The target is a predicted ATPase from Bordetella; the sequence shown may be one domain of it.

Target sequence: MSARDEFRKALILLDHGKLGCGEDTLKKAIDMAKQESDPVSLVQALVCLGDLFCETGRPAKARPLLAEALDEQQSCEAQYDDLLAEEFGRARQLCGEQGWAVR

Starting binder, a nanobody numbered sequentially along its chain: QVQLQESGGGLVQAGGSLRLSCAASGSVSRMSSMGWYRQAPGKQREFVAISILSYTEYAGSVKGRFTISRDNAKNTVYLQMNSLEPEDTAVYYCNVSQGGTEYWGQGTQVTVSA

Here is the predicted structure of the unmutated complex.
Amino acid sequence: MSARDEFRKALILLDHGKLGCGEDTLKKAIDMAKQESDPVSLVQALVCLGDLFCETGRPAKARPLLAEALDEQQSCEAQYDDLLAEEFGRARQLCGEQGWAVR
Amino acid sequence: QVQLQESGGGLVQAGGSLRLSCAASGSVSRMSSMGWYRQAPGKQREFVAISILSYTEYAGSVKGRFTISRDNAKNTVYLQMNSLEPEDTAVYYCNVSQGGTEYWGQGTQVTVSA
């Protein structure tokens, strides 16, 4: 099972209201994406989990995830800027709403 | 439970733009999906776009031309449709999945003339 498959599983769990299972599955997807060197799945899962933490009143847990996602933007080729534009934009928006410094 | 009302459809010439709106009758969690599907005459309903948390996905035929967005304070999802083609002619349906239950709007007609 790939990191992409795990991320899609997490979205299905969230869509069905299984928030705890969805959260745990996002954490697994992050770990798998790092193991697989899959930056697309990594950024998607990091930002999605960060967004989930913000939505559920746990913004302090979101901060490192969103920072890591934006660090990936600096490491990835420009081709990912279009593919992940919404994820990077959402990460910056969430950081701005919390008053966290980002570039 | 959740009632959905689409608006913004109409007749437009090819190359034009339309913005669809779908308002939900109650609060929709950002952890619940909101999305758009369409059905052309004589065809099966097909996926157009979906938004859940920070994730969005588009059907290949509309990627780059259509943009989904949400205003969570208004419990509303939008579909900005640019560079419209006659093949985009269809009834567009709003979809919300919340708590394991799917809700559908009645649809709004989009007609793109050559």
């Amino acid at each position: 099972m790939s990191a992409r498959d795990e991320f899609r599983k997490a979205l299905i769990l969230l869509d069905h209201g299984k928030l705890g299972c969805g959260e745990d599955t996002l954490k697994k997807a992050i770990d798998m994406a790092k193991q697989e060197s899959d930056p697309v799945s990594l950024v998607q899962a990091l930002v999605c989990l960060g967004d989930l933490f913000c939505e559920t009143g746990r913004p302090a847990k979101a901060r490192p995830l969103l920072a890591e996602a934006l660090d990936e933007q600096q490491s990835c080729e420009a081709q990912y800027d279009d593919l992940l534009a919404e994820e990077f934009g959402r990460a910056r928006q969430l950081c701005g709403e919390q008053g966290w410094a980002v570039r | 439970q959740v009632q959905l009302q689409e608006s913004g459809g109409g007749l437009v010439q090819a190359g034009g733009s339309l913005r669809l709106s779908c308002a939900a009758s109650g609060s929709v969690s950002r952890m619940s999906s909101m999305g758009w599907y369409r059905q052309a005459p004589g065809k099966q309903r097909e996926f157009v776009a979906i938004s859940i948390l920070s994730y969005t996905e588009y059907a290949g035929s509309v990627k780059g031309r259509f943009t989904i967005s949400r205003d969570n304070a208004k419990n509303t999802v939008y579909l900005q449709m640019n560079s419209l083609e006659p093949e985009d002619t269809a009834v567009y349906y709003c979809n919300v999945s919340q708590g394991g239950t799917e809700y559908w709007g009645q649809g709004t007609q989009v007609t793109v003339s050559a």

Every structure and binding effect described here is a computed prediction; nothing has been measured.

## Trial 1: position 54

Q: S54, in CDR2, packs against the target's V47 and R90. Its side chain hydrogen-bonds to the backbone of C48, and its own backbone hydrogen-bonds to D51. What does the mutation S to L at position 54 do?

A: The variant is predicted to bind worse, so the starting design remains the baseline. The model gives no reliable placement for L54, and its new contacts can't be read. A likely reason is that leucine is bulkier than serine and has no polar group to replace the side-chain hydrogen bond to C48.

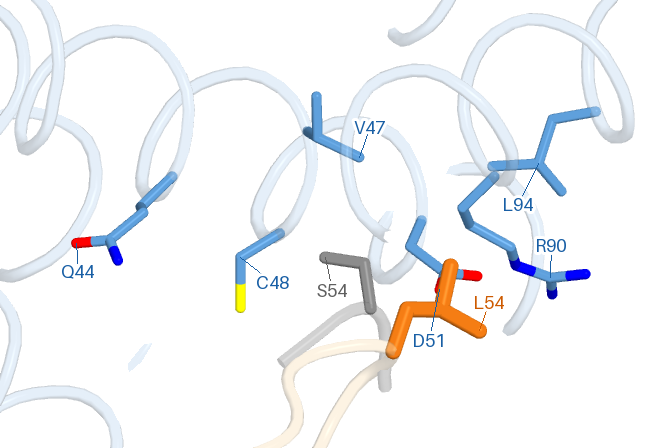
Close-up of S to L at position 54, with the old side chain in gray, the new one in orange and target residues, including V47, C48, D51 and R90, in blue. Only one of the repeated predictions is pictured each time, with dashes for its possible hydrogen bonds; a bond that most other predictions lack is treated as absent in the text.

## Trial 2: positions 53, 54 and 99

Q: Three mutations arrive together: L to I at position 53, S to H at position 54 and G to A at position 99. In the baseline, L53 packs on the target's C48, D51 and L52, S54 makes the contacts already described, and G99, in CDR3, only grazes D15. How does the combination fare?

A: Predicted affinity is lower, and the baseline stays. Again the predicted interface is too uncertain to show what the new residues touch. Histidine is much larger than serine, which may disturb a close fit at position 54, but the three mutations can't be separated here.

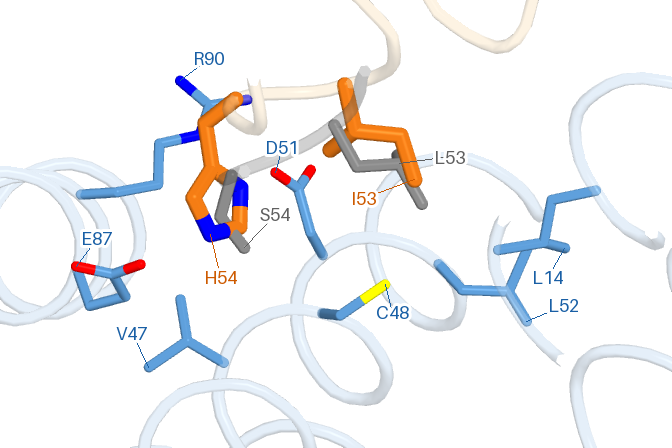
Close-up of L to I at position 53 and S to H at position 54, near the target's V47, C48, D51, L52 and R90.

## Trial 3: positions 55, 58 and 100

Q: Y55 packs on the target's F7 and L11. Y58 has only a slight contact with E86, and G100 has only slight ones with D15 and H16. What follows from Y to W at position 55, Y to W at position 58 and G to H at position 100, all in one variant?

A: The variant is predicted to destabilize the complex, and the baseline is kept. No trustworthy contacts are available for the new side chains. All three are larger than the residues they replace, so crowding is a possible cause, though nothing shows which position matters.

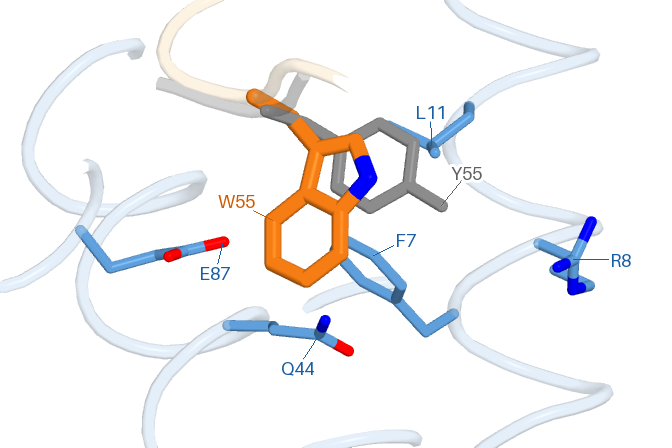
Close-up of Y to W at position 55, laid onto the baseline's pose, near the target's F7, R8, L11 and Q44.

## Trial 4: positions 33 and 98

Q: S33, in CDR1, hydrogen-bonds to the target's D15 through both its backbone and its side chain. Q98, in CDR3, lies at the edge of the same residue. What happens with S to R at position 33 and Q to M at position 98?

A: This pair is predicted to bind better, and it becomes the new baseline. R33 keeps the backbone hydrogen bond to D15 but not the side-chain one, and M98 touches D15 as lightly as Q98 did. The listed contacts therefore don't explain the gain. Arginine's positive charge near an acidic residue may help, but no salt bridge is seen, and the credit can't be divided between the two mutations.

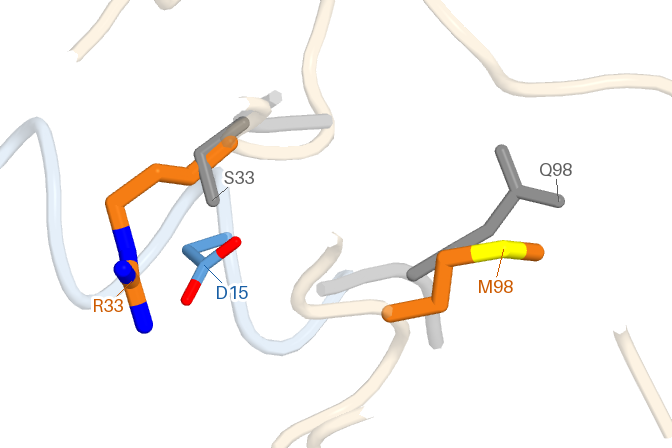
Close-up of S to R at position 33 and Q to M at position 98, beside the target's D15.

## Trial 5: position 52

Q: I52, in CDR2, packs on the target's L11 and D15. What does a polar side chain do here, with I to Q at position 52?

A: Predicted affinity is much higher, and the variant becomes the baseline. Q52 still packs on L11, and its side chain now hydrogen-bonds to that residue's backbone. The gain comes despite small losses elsewhere: M31 no longer packs on T56, L53 no longer packs on L52, and Y55 gives up a hydrogen bond to R8. The probable reason is that glutamine can form a hydrogen bond that isoleucine's side chain cannot.

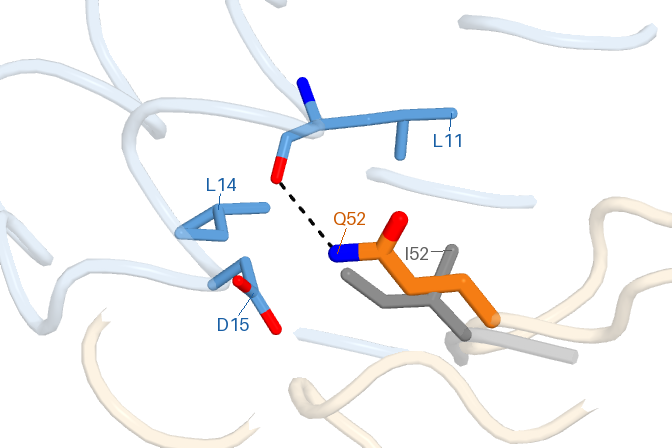
Close-up of I to Q at position 52, near the target's L11, L14 and D15.

## Trial 6: positions 31 and 53

Q: In the current baseline, M31 packs on the target's L19 and L52, while L53 packs on C48 and D51. What becomes of the complex with M to F at position 31 and L to D at position 53?

A: Predicted affinity is about the same, so the baseline is not replaced. The binder shifts on the target, however. F31 now packs on L11, L14, D15 and L52, and D53 packs on L11. S32 gains a hydrogen bond to D15, while R33 loses its own. Phenylalanine's large nonpolar ring may compensate for putting a charged residue at position 53, but the shift and the pairing leave that open.

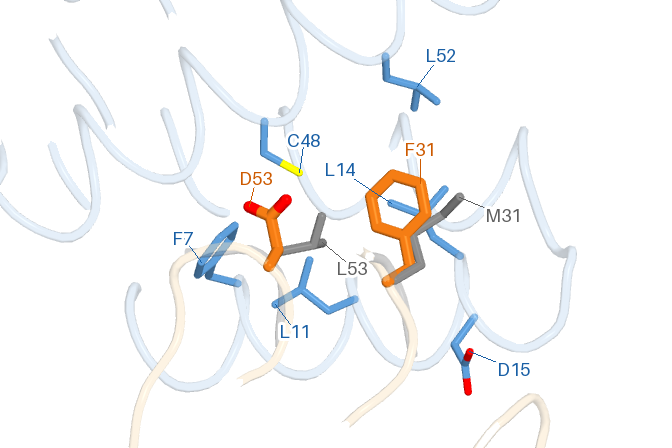
Close-up of M to F at position 31 and L to D at position 53, with the old binder laid onto the new pose, near the target's L11, L14, D15, C48 and L52.

## Trial 7: position 55

Q: Y55 now packs on the target's F7, L11 and Q44. How much of that side chain is needed, if the mutation is Y to A at position 55?

A: The variant is predicted to bind worse, and the baseline holds. A55 still reaches F7 and L11 but loses Q44. Alanine is small and has no aromatic ring, so it probably covers less of this largely nonpolar patch.

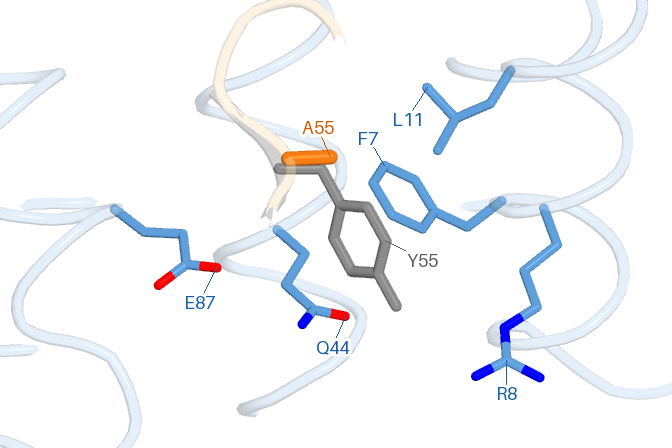
Close-up of Y to A at position 55, near the target's F7, R8, L11 and Q44.

## Trial 8: position 33

Q: R33 hydrogen-bonds to the target's D15 through its backbone. What if the charge of the side chain is reversed, with R to D at position 33?

A: The mutation is predicted to destabilize the complex strongly, and the baseline is unchanged. The predicted interface is too unsure for D33's contacts to be described. Like charges repel, so an aspartate facing the target's own aspartate is a reasonable explanation.

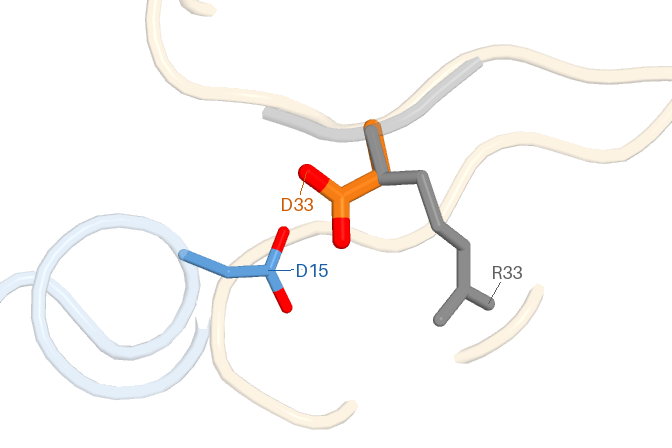
Close-up of R to D at position 33, laid onto the baseline's pose, beside the target's D15.

## Trial 9: positions 33 and 97

Q: Here R33 and S97 both change, with R to L at position 33 and S to D at position 97. Each old residue hydrogen-bonds to the target's D15, R33 through its backbone. What is the effect?

A: Predicted affinity is far lower, and the baseline remains in place. L33 packs on D15 without the earlier hydrogen bond, and D97 brings a second negative charge close to that acidic residue. Two hydrogen bonds appear elsewhere, from Y55 to R8 and from the backbone of G99 to D15, yet the prediction is still poor. Charge repulsion at D97 is a likely contributor, but the loss of R33 may matter too.

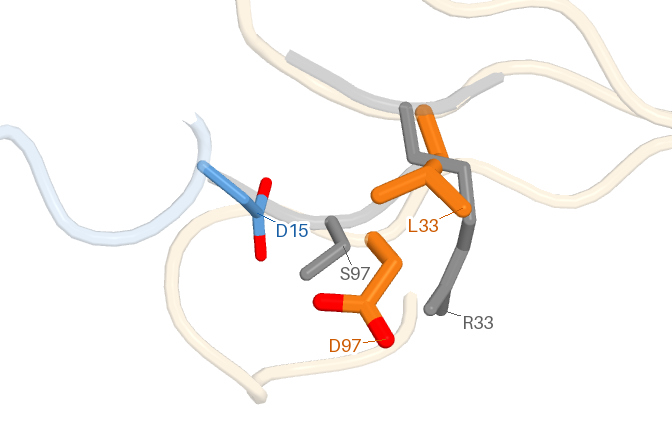
Close-up of R to L at position 33 and S to D at position 97, beside the target's D15.

## Trial 10: positions 53 and 97

Q: L53 packs on the target's C48 and D51, and S97 hydrogen-bonds to D15. What do L to E at position 53 and S to D at position 97 do together?

A: The variant is predicted to bind far worse, and it is not carried forward. Neither new side chain has a dependable position in the model. Both mutations add negative charge near target aspartates, so repulsion is the likely problem, though the share of each is unknown.

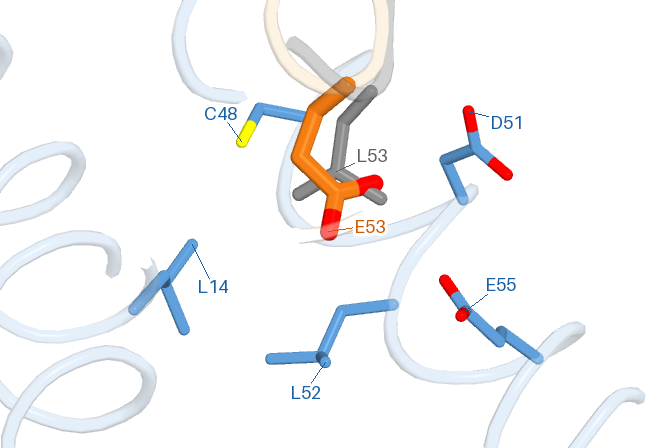
Close-up of L to E at position 53, near the target's L14, C48, D51, L52 and E55.

## Trial 11: position 58

Q: Y58 now hydrogen-bonds to the target's E86. What does removing only its hydroxyl do, through Y to F at position 58?

A: Predicted affinity barely moves, and the baseline stays as it is. F58 has no lasting contact with the target. The lost hydrogen bond therefore seems to contribute little, perhaps because it lies in a polar setting where water can compete.

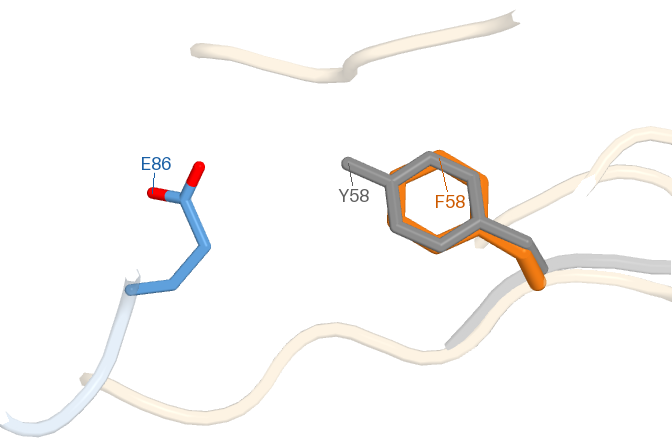
Close-up of Y to F at position 58, near the target's E86.

## Trial 12: positions 31, 99 and 102

Q: M31 packs on the target's L19 and L52, the backbone of G99 hydrogen-bonds with the backbone of D15, and E102 has no steady contact. What results from M to I at position 31, G to Q at position 99 and E to D at position 102?

A: The combination is predicted to stabilize the complex, and it becomes the new baseline. I31 packs on L14, L19, L52 and E55. Q99 keeps the backbone hydrogen bond, and D102 still touches nothing steadily. Nearby, S29 and the backbone of R30 gain hydrogen bonds to E55, and L53 packs on L52 again. Nonpolar isoleucine suits the leucines around it, which may be part of the gain, but no variant isolates it.

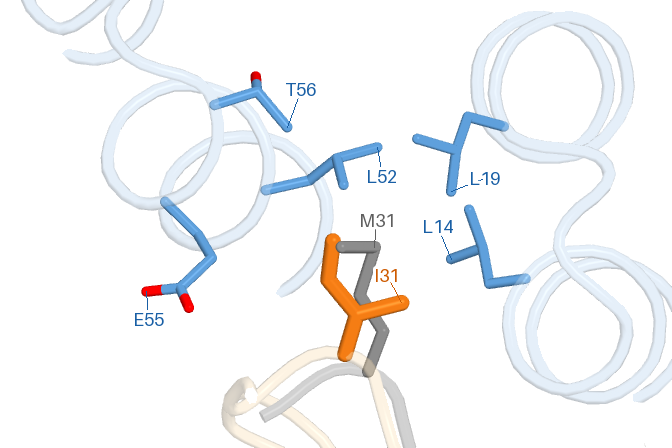
Close-up of M to I at position 31, near the target's L14, L19, L52, E55 and T56.

## Trial 13: position 53

Q: L53 packs on the target's C48, D51 and L52. What if most of that side chain is removed, with L to A at position 53?

A: Predicted affinity is far lower, and the baseline survives. A53 packs only on D51. I31 also loses its contact with L14, and Y58 its hydrogen bond to E86. Alanine is probably too small to fill the nonpolar space that leucine occupies.

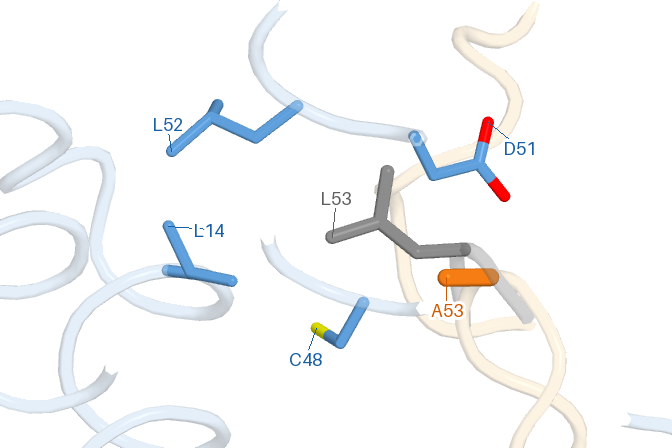
Close-up of L to A at position 53, near the target's L14, C48, D51 and L52.

## Trial 14: position 28

Q: V28, in CDR1, has no steady contact with the target. Does a slightly larger nonpolar residue change anything, with V to I at position 28?

A: The variant is predicted to bind about equally well, and the baseline is retained. I28 has no steady contact either, which fits the flat result.

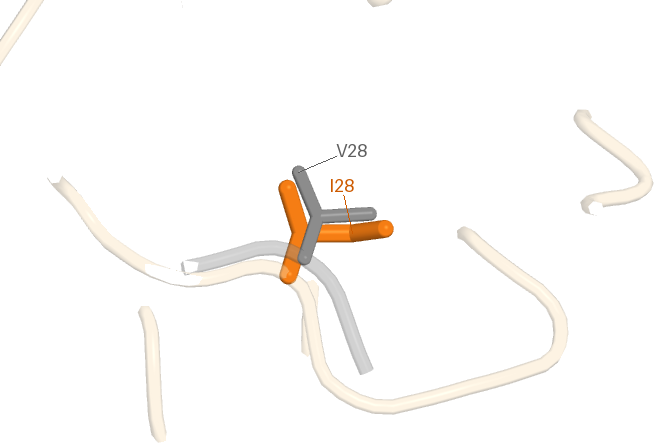
Close-up of V to I at position 28, where no target residue is close enough to be drawn.

## Trial 15: position 56

Q: T56 hydrogen-bonds to the target's E86 and packs on it. What does T to S at position 56 change?

A: Predicted stability is much the same, and the baseline is not replaced. S56 keeps the hydrogen bond but loses the packing. Serine shares threonine's hydroxyl and lacks only its methyl group, which seems to matter little here.

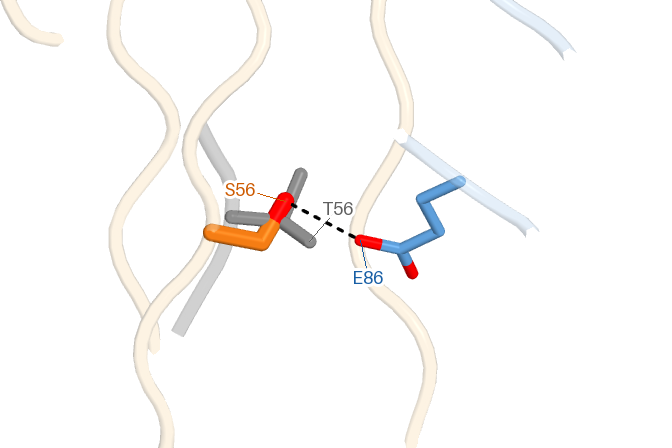
Close-up of T to S at position 56, near the target's E86.

## Trial 16: position 99

Q: Q99 hydrogen-bonds with the target's D15, backbone to backbone. Does its side chain matter, if the mutation is Q to L at position 99?

A: Predicted affinity is nearly unchanged, and the baseline stands. L99 makes the same backbone hydrogen bond. Since that bond doesn't depend on the side chain, a polar and a nonpolar residue appear to serve equally well.

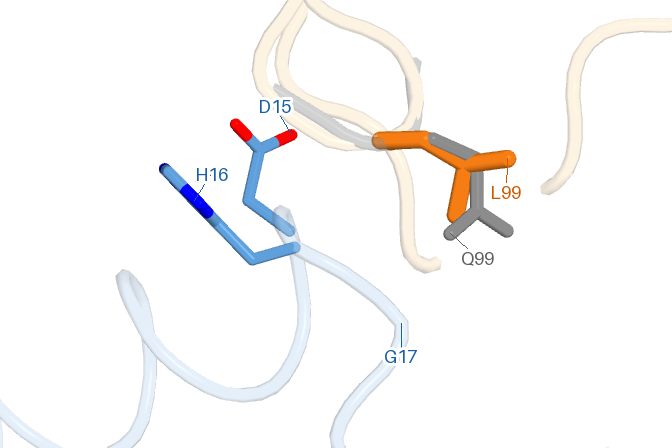
Close-up of Q to L at position 99, near the target's D15, H16 and G17.

## What this target favors

The best design overall is the variant from trial 12, which also carries the mutations from trials 4 and 5. It is predicted to bind far better than the starting design.

Final sequence: QVQLQESGGGLVQAGGSLRLSCAASGSVSRISRMGWYRQAPGKQREFVAISQLSYTEYAGSVKGRFTISRDNAKNTVYLQMNSLEPEDTAVYYCNVSMQGTDYWGQGTQVTVSA

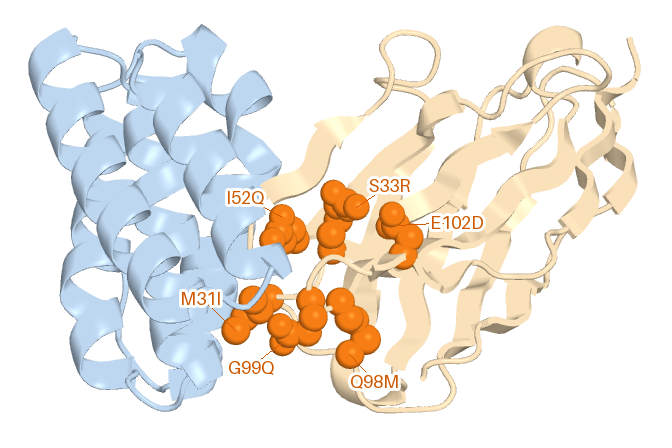
The whole final complex, with the target in pale blue, the binder in pale orange and the side chains that differ from the start shown as orange spheres.

The predictions favor a binder that sets nonpolar side chains against the target's leucines and keeps negative charge away from its acidic residues. Position 53 calls for a nonpolar side chain of leucine's size: alanine alone is predicted to be far worse. Aspartate there was tolerated only alongside F31 in a shifted pose. Position 31 also suits a nonpolar residue, with isoleucine in the best design, though its own share of the gain is unproven.

At position 55, tyrosine is favored over alanine, while tryptophan was tried only in a losing combination. Position 52 gives the clearest gain, from a glutamine that both packs on L11 and hydrogen-bonds to its backbone. Position 54 is best left as a small, polar serine.

Around the target's D15, aspartate at position 33 is predicted to be very harmful. Aspartate at position 97 appears only in variants that fare far worse, always with another mutation, so serine is the safer choice. Arginine at position 33 belongs to the best design, but its benefit was never separated from that of M98.

Some positions are forgiving. Position 99 accepts glutamine or leucine, position 56 threonine or serine, position 58 tyrosine or phenylalanine, and position 28 valine or isoleucine. Two charged residues, R30 facing D51 and E55, and E57 facing R8, form salt bridges in the final model. Neither was varied, so keeping them is sensible but untested.